Side-chain swaps in a minibinder against a Mor family transcription activator

The target was a Mor transcription activator family protein from Chromatiaceae. The site lay mainly on two of its helices and the adjoining loops, a largely nonpolar surface with a few glutamates. An 85-residue minibinder was modelled against it, with its third and fourth helices facing the site.

Target sequence: MPKDFDTLVALHTQITRIVREATGLHEQLALPVAEAICAELQHAFGGAEIYIPAPSRTERNQAILDDWHGGRPIPAICRKHGIARATVYRLLGARGKL

Starting binder sequence: PLSRREVIRILEREERALKRAKSPEEARRVARRALRAGSEYIAGQSGDEAKMLAAAFRAFGKLLRKYGALHARFALITIIKLLKQ

In silico complex, binder last:
């Protein structure tokens, strides 16, 4: 199975989800928007792998940041969210990357 | 160059203006302002973020021409969400 096919399917799925979550649209109205964005990304990157954060990761990352701002110790954050200390430090010290 | 916060504020204003647009011409004027702000922000960026945002703004423009203000507005909402992540 070619990697470009898997990458395109994953990208289309991620973009559709992002559009639906951002707009509240049901799938039928979200699809033309998502497909237009996907087409331009495919044109710009030539089918290369493009990372876009999954919405569930975005929610998890915000919960981690909320715990930190609320004063929870980093070891407790790691235990609560099932993540490594390096993950917490990355979120605290860097803006999200695309 | 615009900061990320500044471009988000401009695009949120233009999204509201696009929602209120009463004619195709007004929608085109709103879109030109949004595209100008996007271009100004992207000019200060490099690498994959700049390419991704440029692609998203091209989709915004194409959606306006093909479908109209409603679909373009939804693309703009999506761009704003991506910038906030």
């Amino acid at each position: 199975m070619p990697k470009d096919f898997d990458t395109l399917v994953a990208l289309h799925t991620q973009i559709t989800r992002i559009v639906r979550e951002a707009t509240g649209l049901h799938e039928q109205l979200a699809l033309p928007v998502a497909e237009a964005i996907c087409a331009e990304l495919q044109h710009a990157f030539g089918g290369a792998e493009i990372y876009i954060p999954a919405p569930s990761r975005t929610e998890r990352n915000q919960a981690i940041l909320d715990d930190w701002h609320g004063g929870r110790p980093i070891p407790a954050i790691c235990r609560k969210h099932g993540i490594a200390r390096a993950t917490v430090y990355r979120l605290l010290g860097a803006r999200g990357k695309l | 160059p615009l900061s990320r916060r500044e471009v988000i504020r401009i695009l949120e204003r233009e999204e509201r203006a696009l929602k209120r647009a009463k004619s195709p011409e007004e929608a085109r004027r709103v879109a030109r302002r949004a595209l100008r702000a996007g271009s100004e922000y992207i000019a200060g960026q490099s690498g994959d973020e700049a390419k991704m945002l440029a692609a998203a703004f091209r989709a915004f423009g194409k959606l306006l021409r093909k479908y109209g203000a409603l679909h373009a507005r939804f693309a703009l909402i999506t761009i704003i969400k991506l910038l906030k992540q």

All structures and effects on binding were computed predictions, presumably reasonable guesses, and none was measured. Each mutant was made from, and compared with, the best design up to that point, called the template. All swaps were in the binder, and target residues are identified as such.

The first mutant carried Ala55Glu, in the third helix, where the alanine rested against target Glu40 and Leu41. It scored far below the starting design and could not be placed on the target with confidence. A longer, acidic side chain probably lacked room here and was repelled by target Glu40.

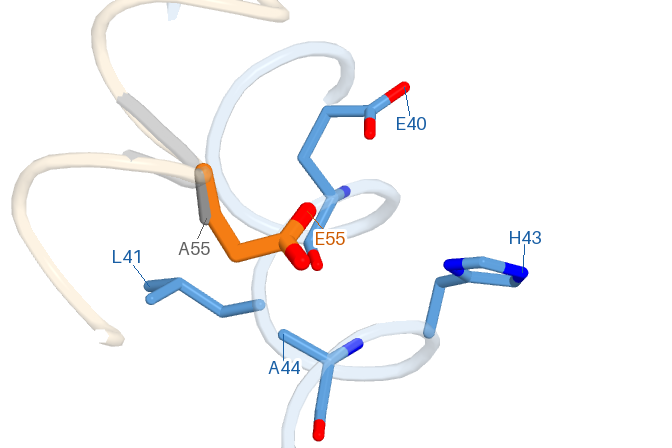
Ala55Glu overlaid on the template's pose near target Glu40, Leu41 and Ala44, with the old side chain gray, the new one orange and target residues blue. These views use one predicted model apiece and draw its polar contacts as dashes; the description keeps to bonds found in a majority of the models.

The next mutant combined Lys51Arg, Ala59Gly and Ala75Pro. Lys51 had lain against target Phe45 and Ala59 against target Ala36 and Ile37, while Ala75, in the fourth helix, grazed target Val33. The combination was computed to be highly unfavorable, and no reliable binding arrangement emerged. Glycine and proline both tend to destabilize helices and may have disturbed the two that faced the target, although no single swap could be blamed.

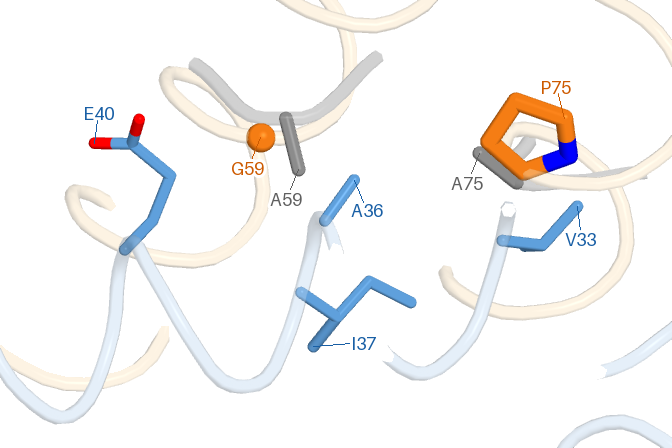
Ala59Gly and Ala75Pro overlaid on the template's pose, with target Val33, Ala36, Ile37 and Glu40.

Ala55Asn, Lys62Tyr and Ile77Val were then made together. Ala55 had touched target Glu40 and Leu41, Lys62 had formed a salt bridge with the same glutamate, and Ile77 had met target Ala22 and Thr23. This mutant scored far below the template, and its position on the target was uncertain. Crowding at position 55 would agree with the earlier glutamate result, but losing the lysine's charge or shortening the isoleucine could also have contributed.

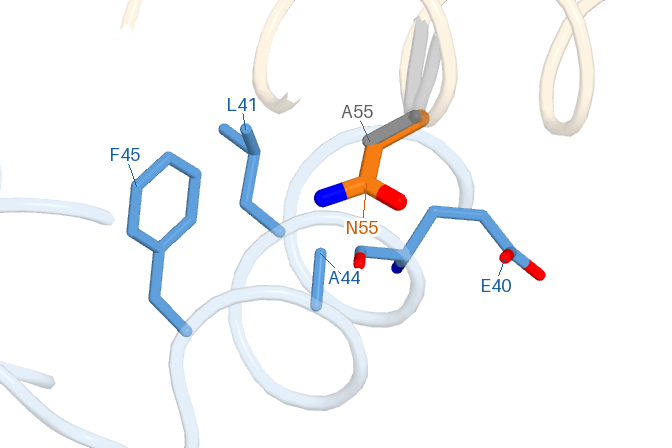
Ala55Asn overlaid on the template's pose, with target Glu40, Leu41, Ala44 and Phe45.

Phe74Leu replaced a ring in the fourth helix that lay on target Thr23 and Leu25. The swap was computed to be strongly unfavorable. The binder shifted, and the leucine touched target Thr23 and Val33. Binder Met52, Leu70 and Thr78 gained contacts with target Leu11, Leu29 and Ile18, respectively, while Ile77 parted from target Thr23 and Lys81 from target Ala22. The ring seemed to help seat the helix, and the new contacts apparently did not make up for its loss.

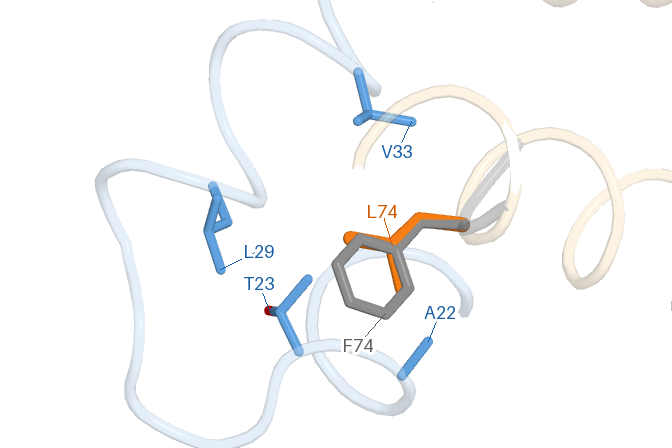
Phe74Leu, with the earlier binder overlaid on the mutant's pose, beside target Ala22, Thr23, Leu29 and Val33.

Lys51Glu reversed the charge of a third-helix residue that leaned on target Phe45. The mutant scored far below the template. The glutamate still touched that ring, so the contacts did not explain the drop. One possibility was that extra negative charge was poorly tolerated one turn from binder Asp48.

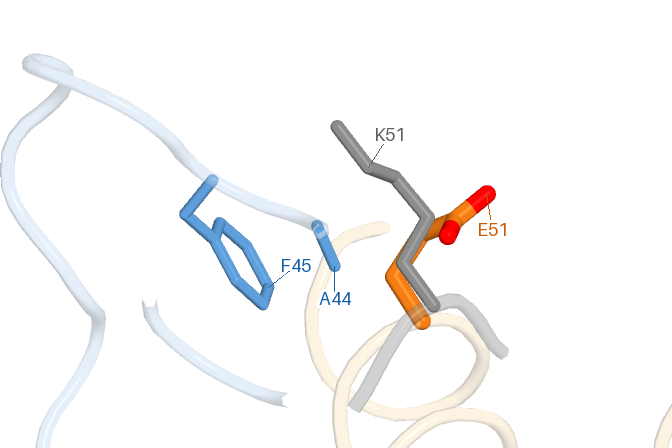
Lys51Glu beside target Ala44 and Phe45.

Tyr67Arg altered the far end of the third helix, where the tyrosine rested on target Pro32. It was computed to be favorable, and the mutant became the template. The arginine kept the same partner and formed no salt bridge with the target, leaving the cause unclear. Its aliphatic stem may have covered the proline while its charged tip stayed in water.

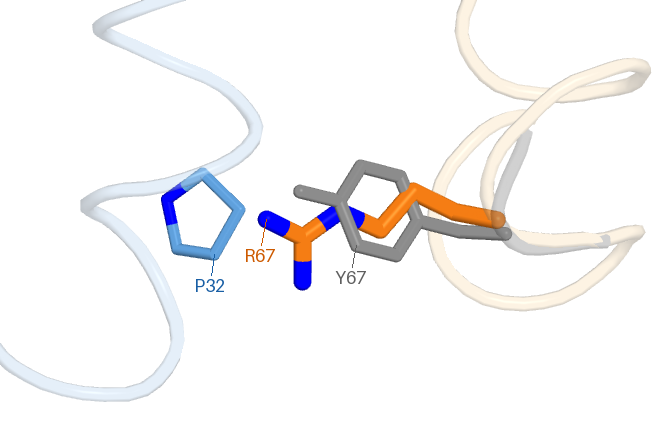
Tyr67Arg beside target Pro32.

On this background, Lys62Arg exchanged the lysine that both lay against target Glu40 and paired with its charge. The mutant scored about level with the template and was not kept. Arginine preserved the salt bridge without the close packing, suggesting that either basic residue could serve.

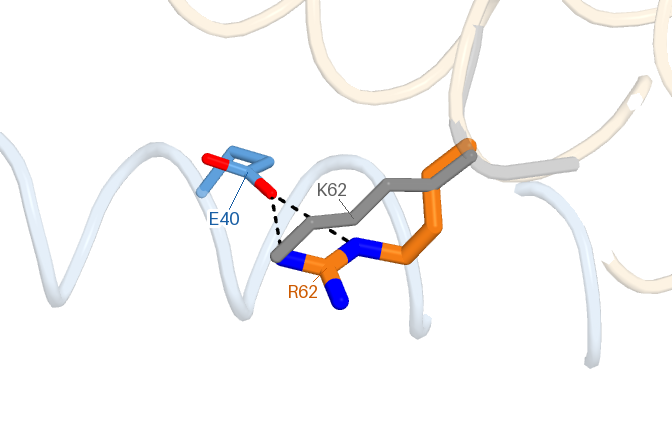
Lys62Arg beside target Glu40.

Leu63Tyr changed the neighboring position, where leucine sat on target Val33 and Ala36. The result was computed to be very unfavorable, with no dependable placement of the binder. This small nonpolar patch probably could not accommodate a long, rigid ring ending in a hydroxyl group.

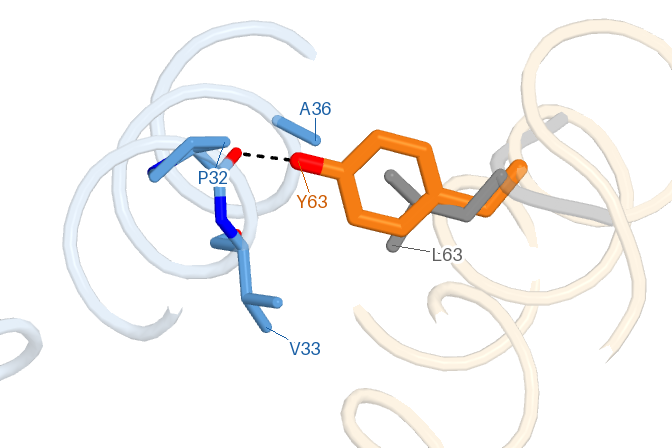
Leu63Tyr with target Pro32, Val33 and Ala36.

Another mutant brought together Ala56Leu, Lys62Arg and Lys81Arg. Ala56 had lacked a steady target partner, Lys62 had paired with target Glu40, and Lys81 had touched target Ala22 from the fourth helix. It scored above the template, and all three swaps were carried forward. Leu56 reached target Ile37, and Arg81 stayed on target Ala22 while hydrogen bonding to the backbone of target Glu21. Arg62 only brushed target Glu40, which binder Ala59 now contacted, and binder Gln85 met target Pro55. Since Lys62Arg alone had been neutral, the added nonpolar contact or the hydrogen bond seemed a likelier cause, but the two were not separated.

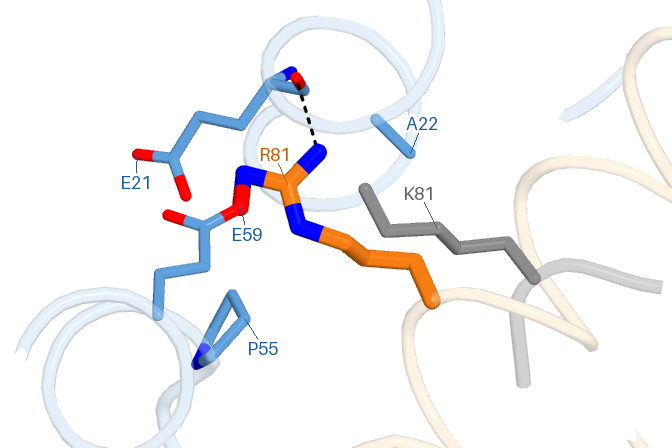
Lys81Arg with target Glu21, Ala22, Pro55 and Glu59.

Asp48Tyr, Ile77Ala and Lys84Phe came next. Asp48 had touched target Phe45, Ile77 had covered target Ala22 and Thr23, and Lys84 had made no lasting contact. The set was computed to be roughly neutral, and the template stood. Tyr48 lay against target Phe45 and Tyr51 and hydrogen bonded to the latter's backbone, Phe84 reached target Glu59, and Ala77 scarcely met its former partners. Binder Lys51 gained target Ala44, Phe74 gained target Val33, and Arg81 traded its hydrogen bond for packing against target Glu21. Gains and losses may have cancelled, as the extra contacts brought no predicted advantage.

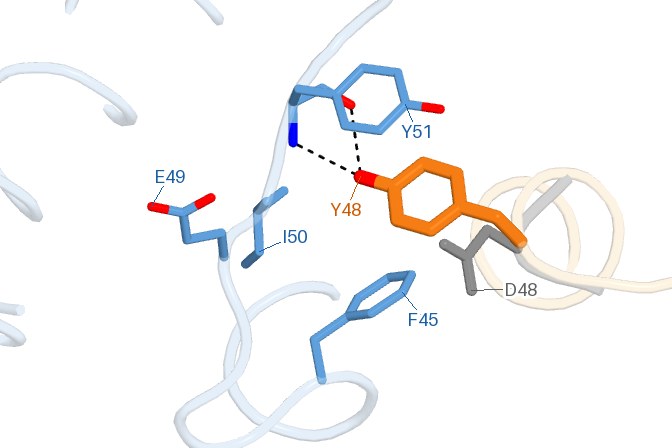
Asp48Tyr, with the earlier binder overlaid on the mutant's pose, beside target Phe45 and Tyr51.

Ala34Val lay in the second helix, at a position with no regular contact with the target. It scored below the template. The valine had no target partner either, so the interface offered no explanation. A beta-branched side chain may have suited the helix, or the binder's own packing, less well.

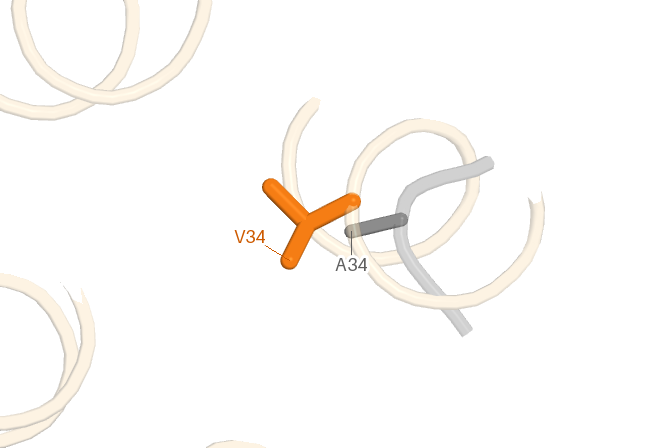
Ala34Val, with no target residue near enough to be drawn.

Asp48Ser, Phe74Tyr and Arg81Met were tested as a group. Asp48 had rested on target Phe45 and Phe74 on target Thr23 and Leu25, while Arg81 had engaged target Ala22 and the backbone of target Glu21. The mutant scored on a par with the template and was set aside. Tyr74 kept the ring's partners and added target Leu29. Met81 touched target Glu21 and Ala22 without a hydrogen bond, Ser48 hardly reached target Phe45, and binder Gln85 left target Pro55. Set against Phe74Leu, this suggested that position 74 preferred an aromatic ring, though the three swaps could have offset one another.

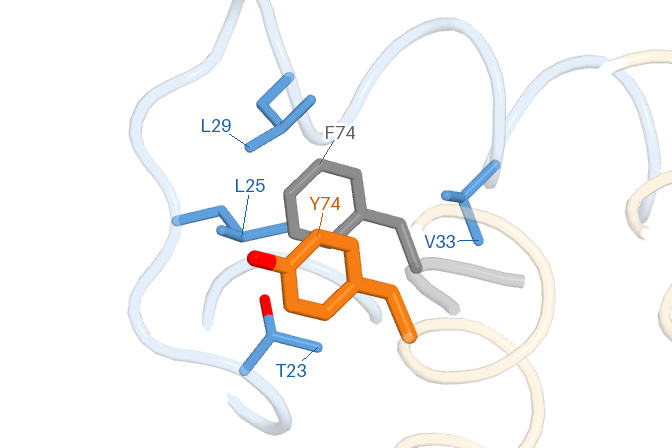
Phe74Tyr with target Thr23, Leu25, Leu29 and Val33.

Ala59Asn fell in the middle of the third helix, where the alanine faced target Ala36, Ile37 and Glu40. It was computed to be highly unfavorable, and the binder no longer had a well-defined place on the target. As at position 55, the helices probably approached too closely for a larger, polar side chain.

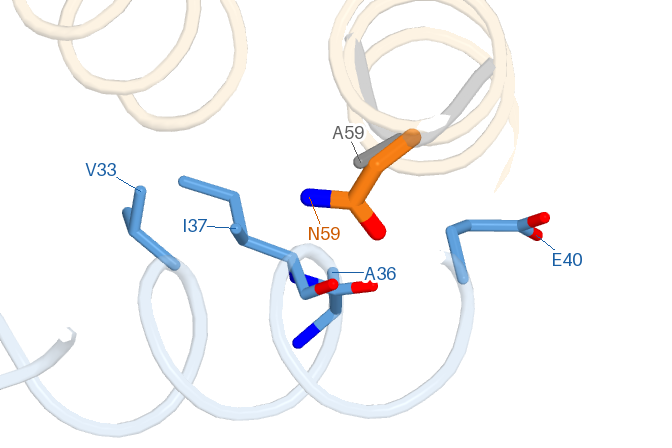
Ala59Asn overlaid on the template's pose, with target Val33, Ala36, Ile37 and Glu40.

Met52Gln, Ala55Gly and Arg67Leu were spread along the third helix. Met52 had contacted target Leu41, Phe45 and Ile52, Ala55 target Glu40 and Leu41, and Arg67 target Pro32. Together they scored far below the template and yielded no trustworthy complex. Glutamine brought polarity to a nonpolar cluster, glycine removed a methyl group and probably loosened the helix, and leucine displaced an arginine that had helped earlier. Any of these might have been responsible.

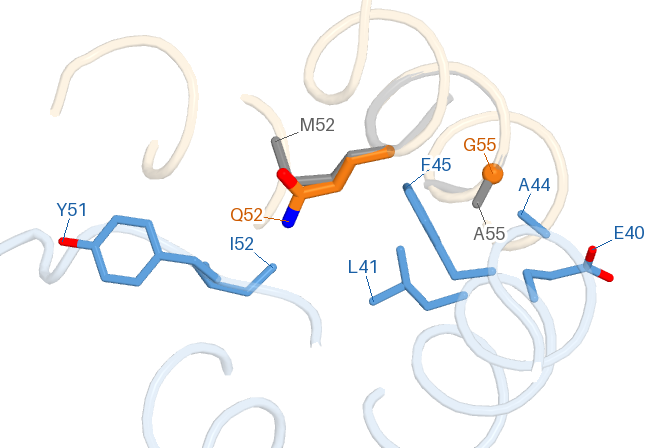
Met52Gln and Ala55Gly overlaid on the template's pose, with target Glu40, Leu41, Phe45 and Ile52.

A further mutant contained Leu63Ile, Arg67His and Lys84Met. Leu63 had sat on target Val33 and Ala36 and Arg67 on target Pro32, whereas Lys84 had no steady partner. The combination was computed to be unfavorable. Ile63 and His67 kept those contacts and Met84 gained none, but binder Arg81 lost its hydrogen bond to target Glu21, and Gln85 lost touch with target Pro55. Altered side-chain shapes may have subtly changed the fit, although the cause was not isolated.

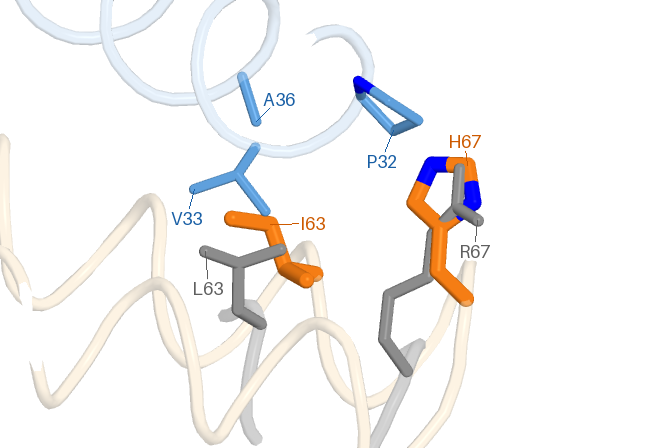
Leu63Ile and Arg67His with target Pro32, Val33 and Ala36.

Asp48Glu, His71Gly and Arg81Leu involved both interface helices. Asp48 had met target Phe45, His71 had lain on target Pro32 and Val33, and Arg81 had touched target Ala22 and bonded to the backbone of target Glu21. The mutant scored far below the template, and its binding position was unresolved. Glycine at 71 could have left a gap and weakened the fourth helix, but the other swaps could not be excluded.

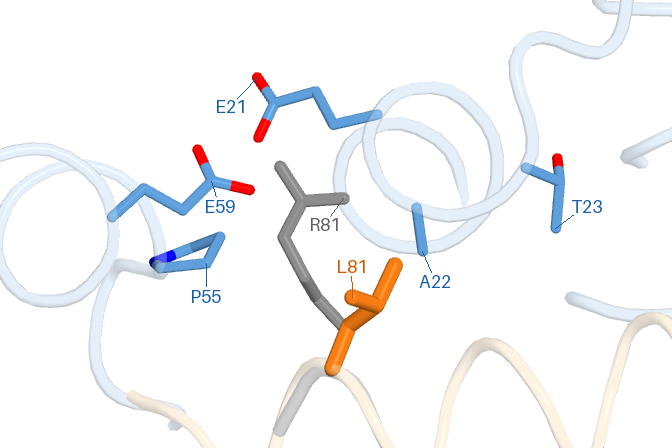
Arg81Leu overlaid on the template's pose, with target Glu21, Ala22, Thr23, Pro55 and Glu59.

Arg81His, made alone, replaced the same arginine, with its contact to target Ala22 and its hydrogen bond to target Glu21. It scored above the template and took its place. Histidine retained only the contact with target Ala22, so the hydrogen bond was evidently dispensable in the predictions. The contacts did not account for the gain, though a compact ring may have fitted this edge with less loss of flexibility.

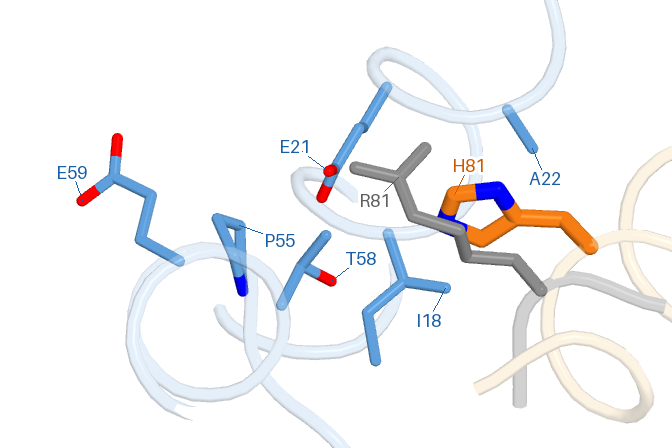
Arg81His with target Ile18, Glu21, Ala22, Pro55, Thr58 and Glu59.

Ala54Ser added a hydroxyl group at a third-helix position that had no consistent target contact. It was computed to make little difference and was not adopted. The serine likewise found no partner, which probably explained why this position tolerated the change.

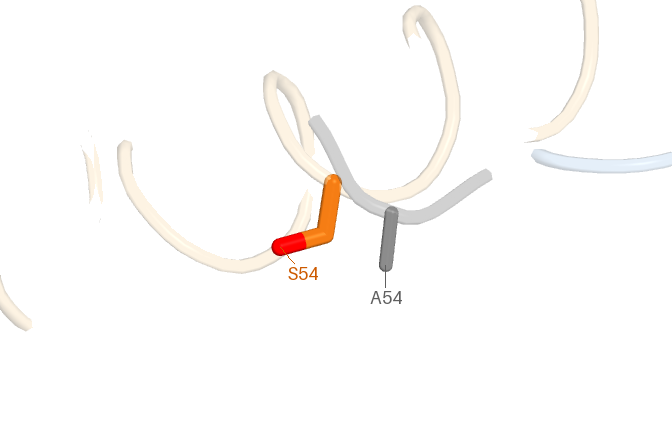
Ala54Ser, with no target residue close enough to be shown.

The best design overall was the Arg81His mutant, which differed from the start by Ala56Leu, Lys62Arg, Tyr67Arg and Lys81His. It scored far above the starting design, and its interface was predicted with confidence.

Final binder sequence: PLSRREVIRILEREERALKRAKSPEEARRVARRALRAGSEYIAGQSGDEAKMLAALFRAFGRLLRKRGALHARFALITIIHLLKQ

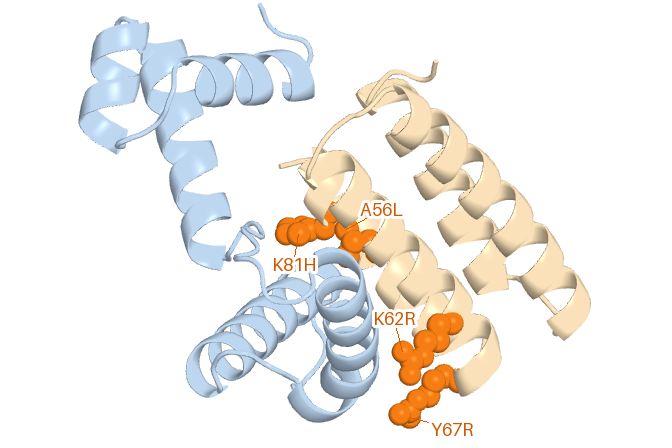
The whole final complex, with the target pale blue, the binder pale orange and the side chains that differ from the start as orange spheres.

Taken together, the predictions favored a binder whose third helix lay close along the target surface from Pro32 to Phe45. Alanines suited binder positions 55 and 59, facing target Ala36, Ile37, Glu40 and Leu41. Larger nonpolar residues surrounded them, with Met52 on target Leu41 and Phe45, Leu56 on target Ile37, and Leu63 on target Val33 and Ala36, although positions 52 and 56 were never varied alone. Binder Arg58, which went untested, and either lysine or arginine at 62 supplied salt bridges to target Glu40. Lysine was much preferred to glutamate at 51, and arginine was preferred to tyrosine at 67.

On the fourth helix, the predictions favored an aromatic ring at 74, against target Thr23, Leu25 and Val33, and histidine over arginine at 81, against target Ala22. Binder His71 met target Pro32, while Ile77, Thr78 and Leu82 covered target Ile18, Val19, Ala22 and Thr23. Binder Arg4 remained near the like charge of target Arg90, with unknown effect. For predicted binding, the changes to avoid were larger polar residues at 55 or 59, glutamate at 51, tyrosine at 63, leucine at 74 and valine at 34. Glycine or proline within the interface helices also appeared best avoided, though that evidence came only from combined swaps.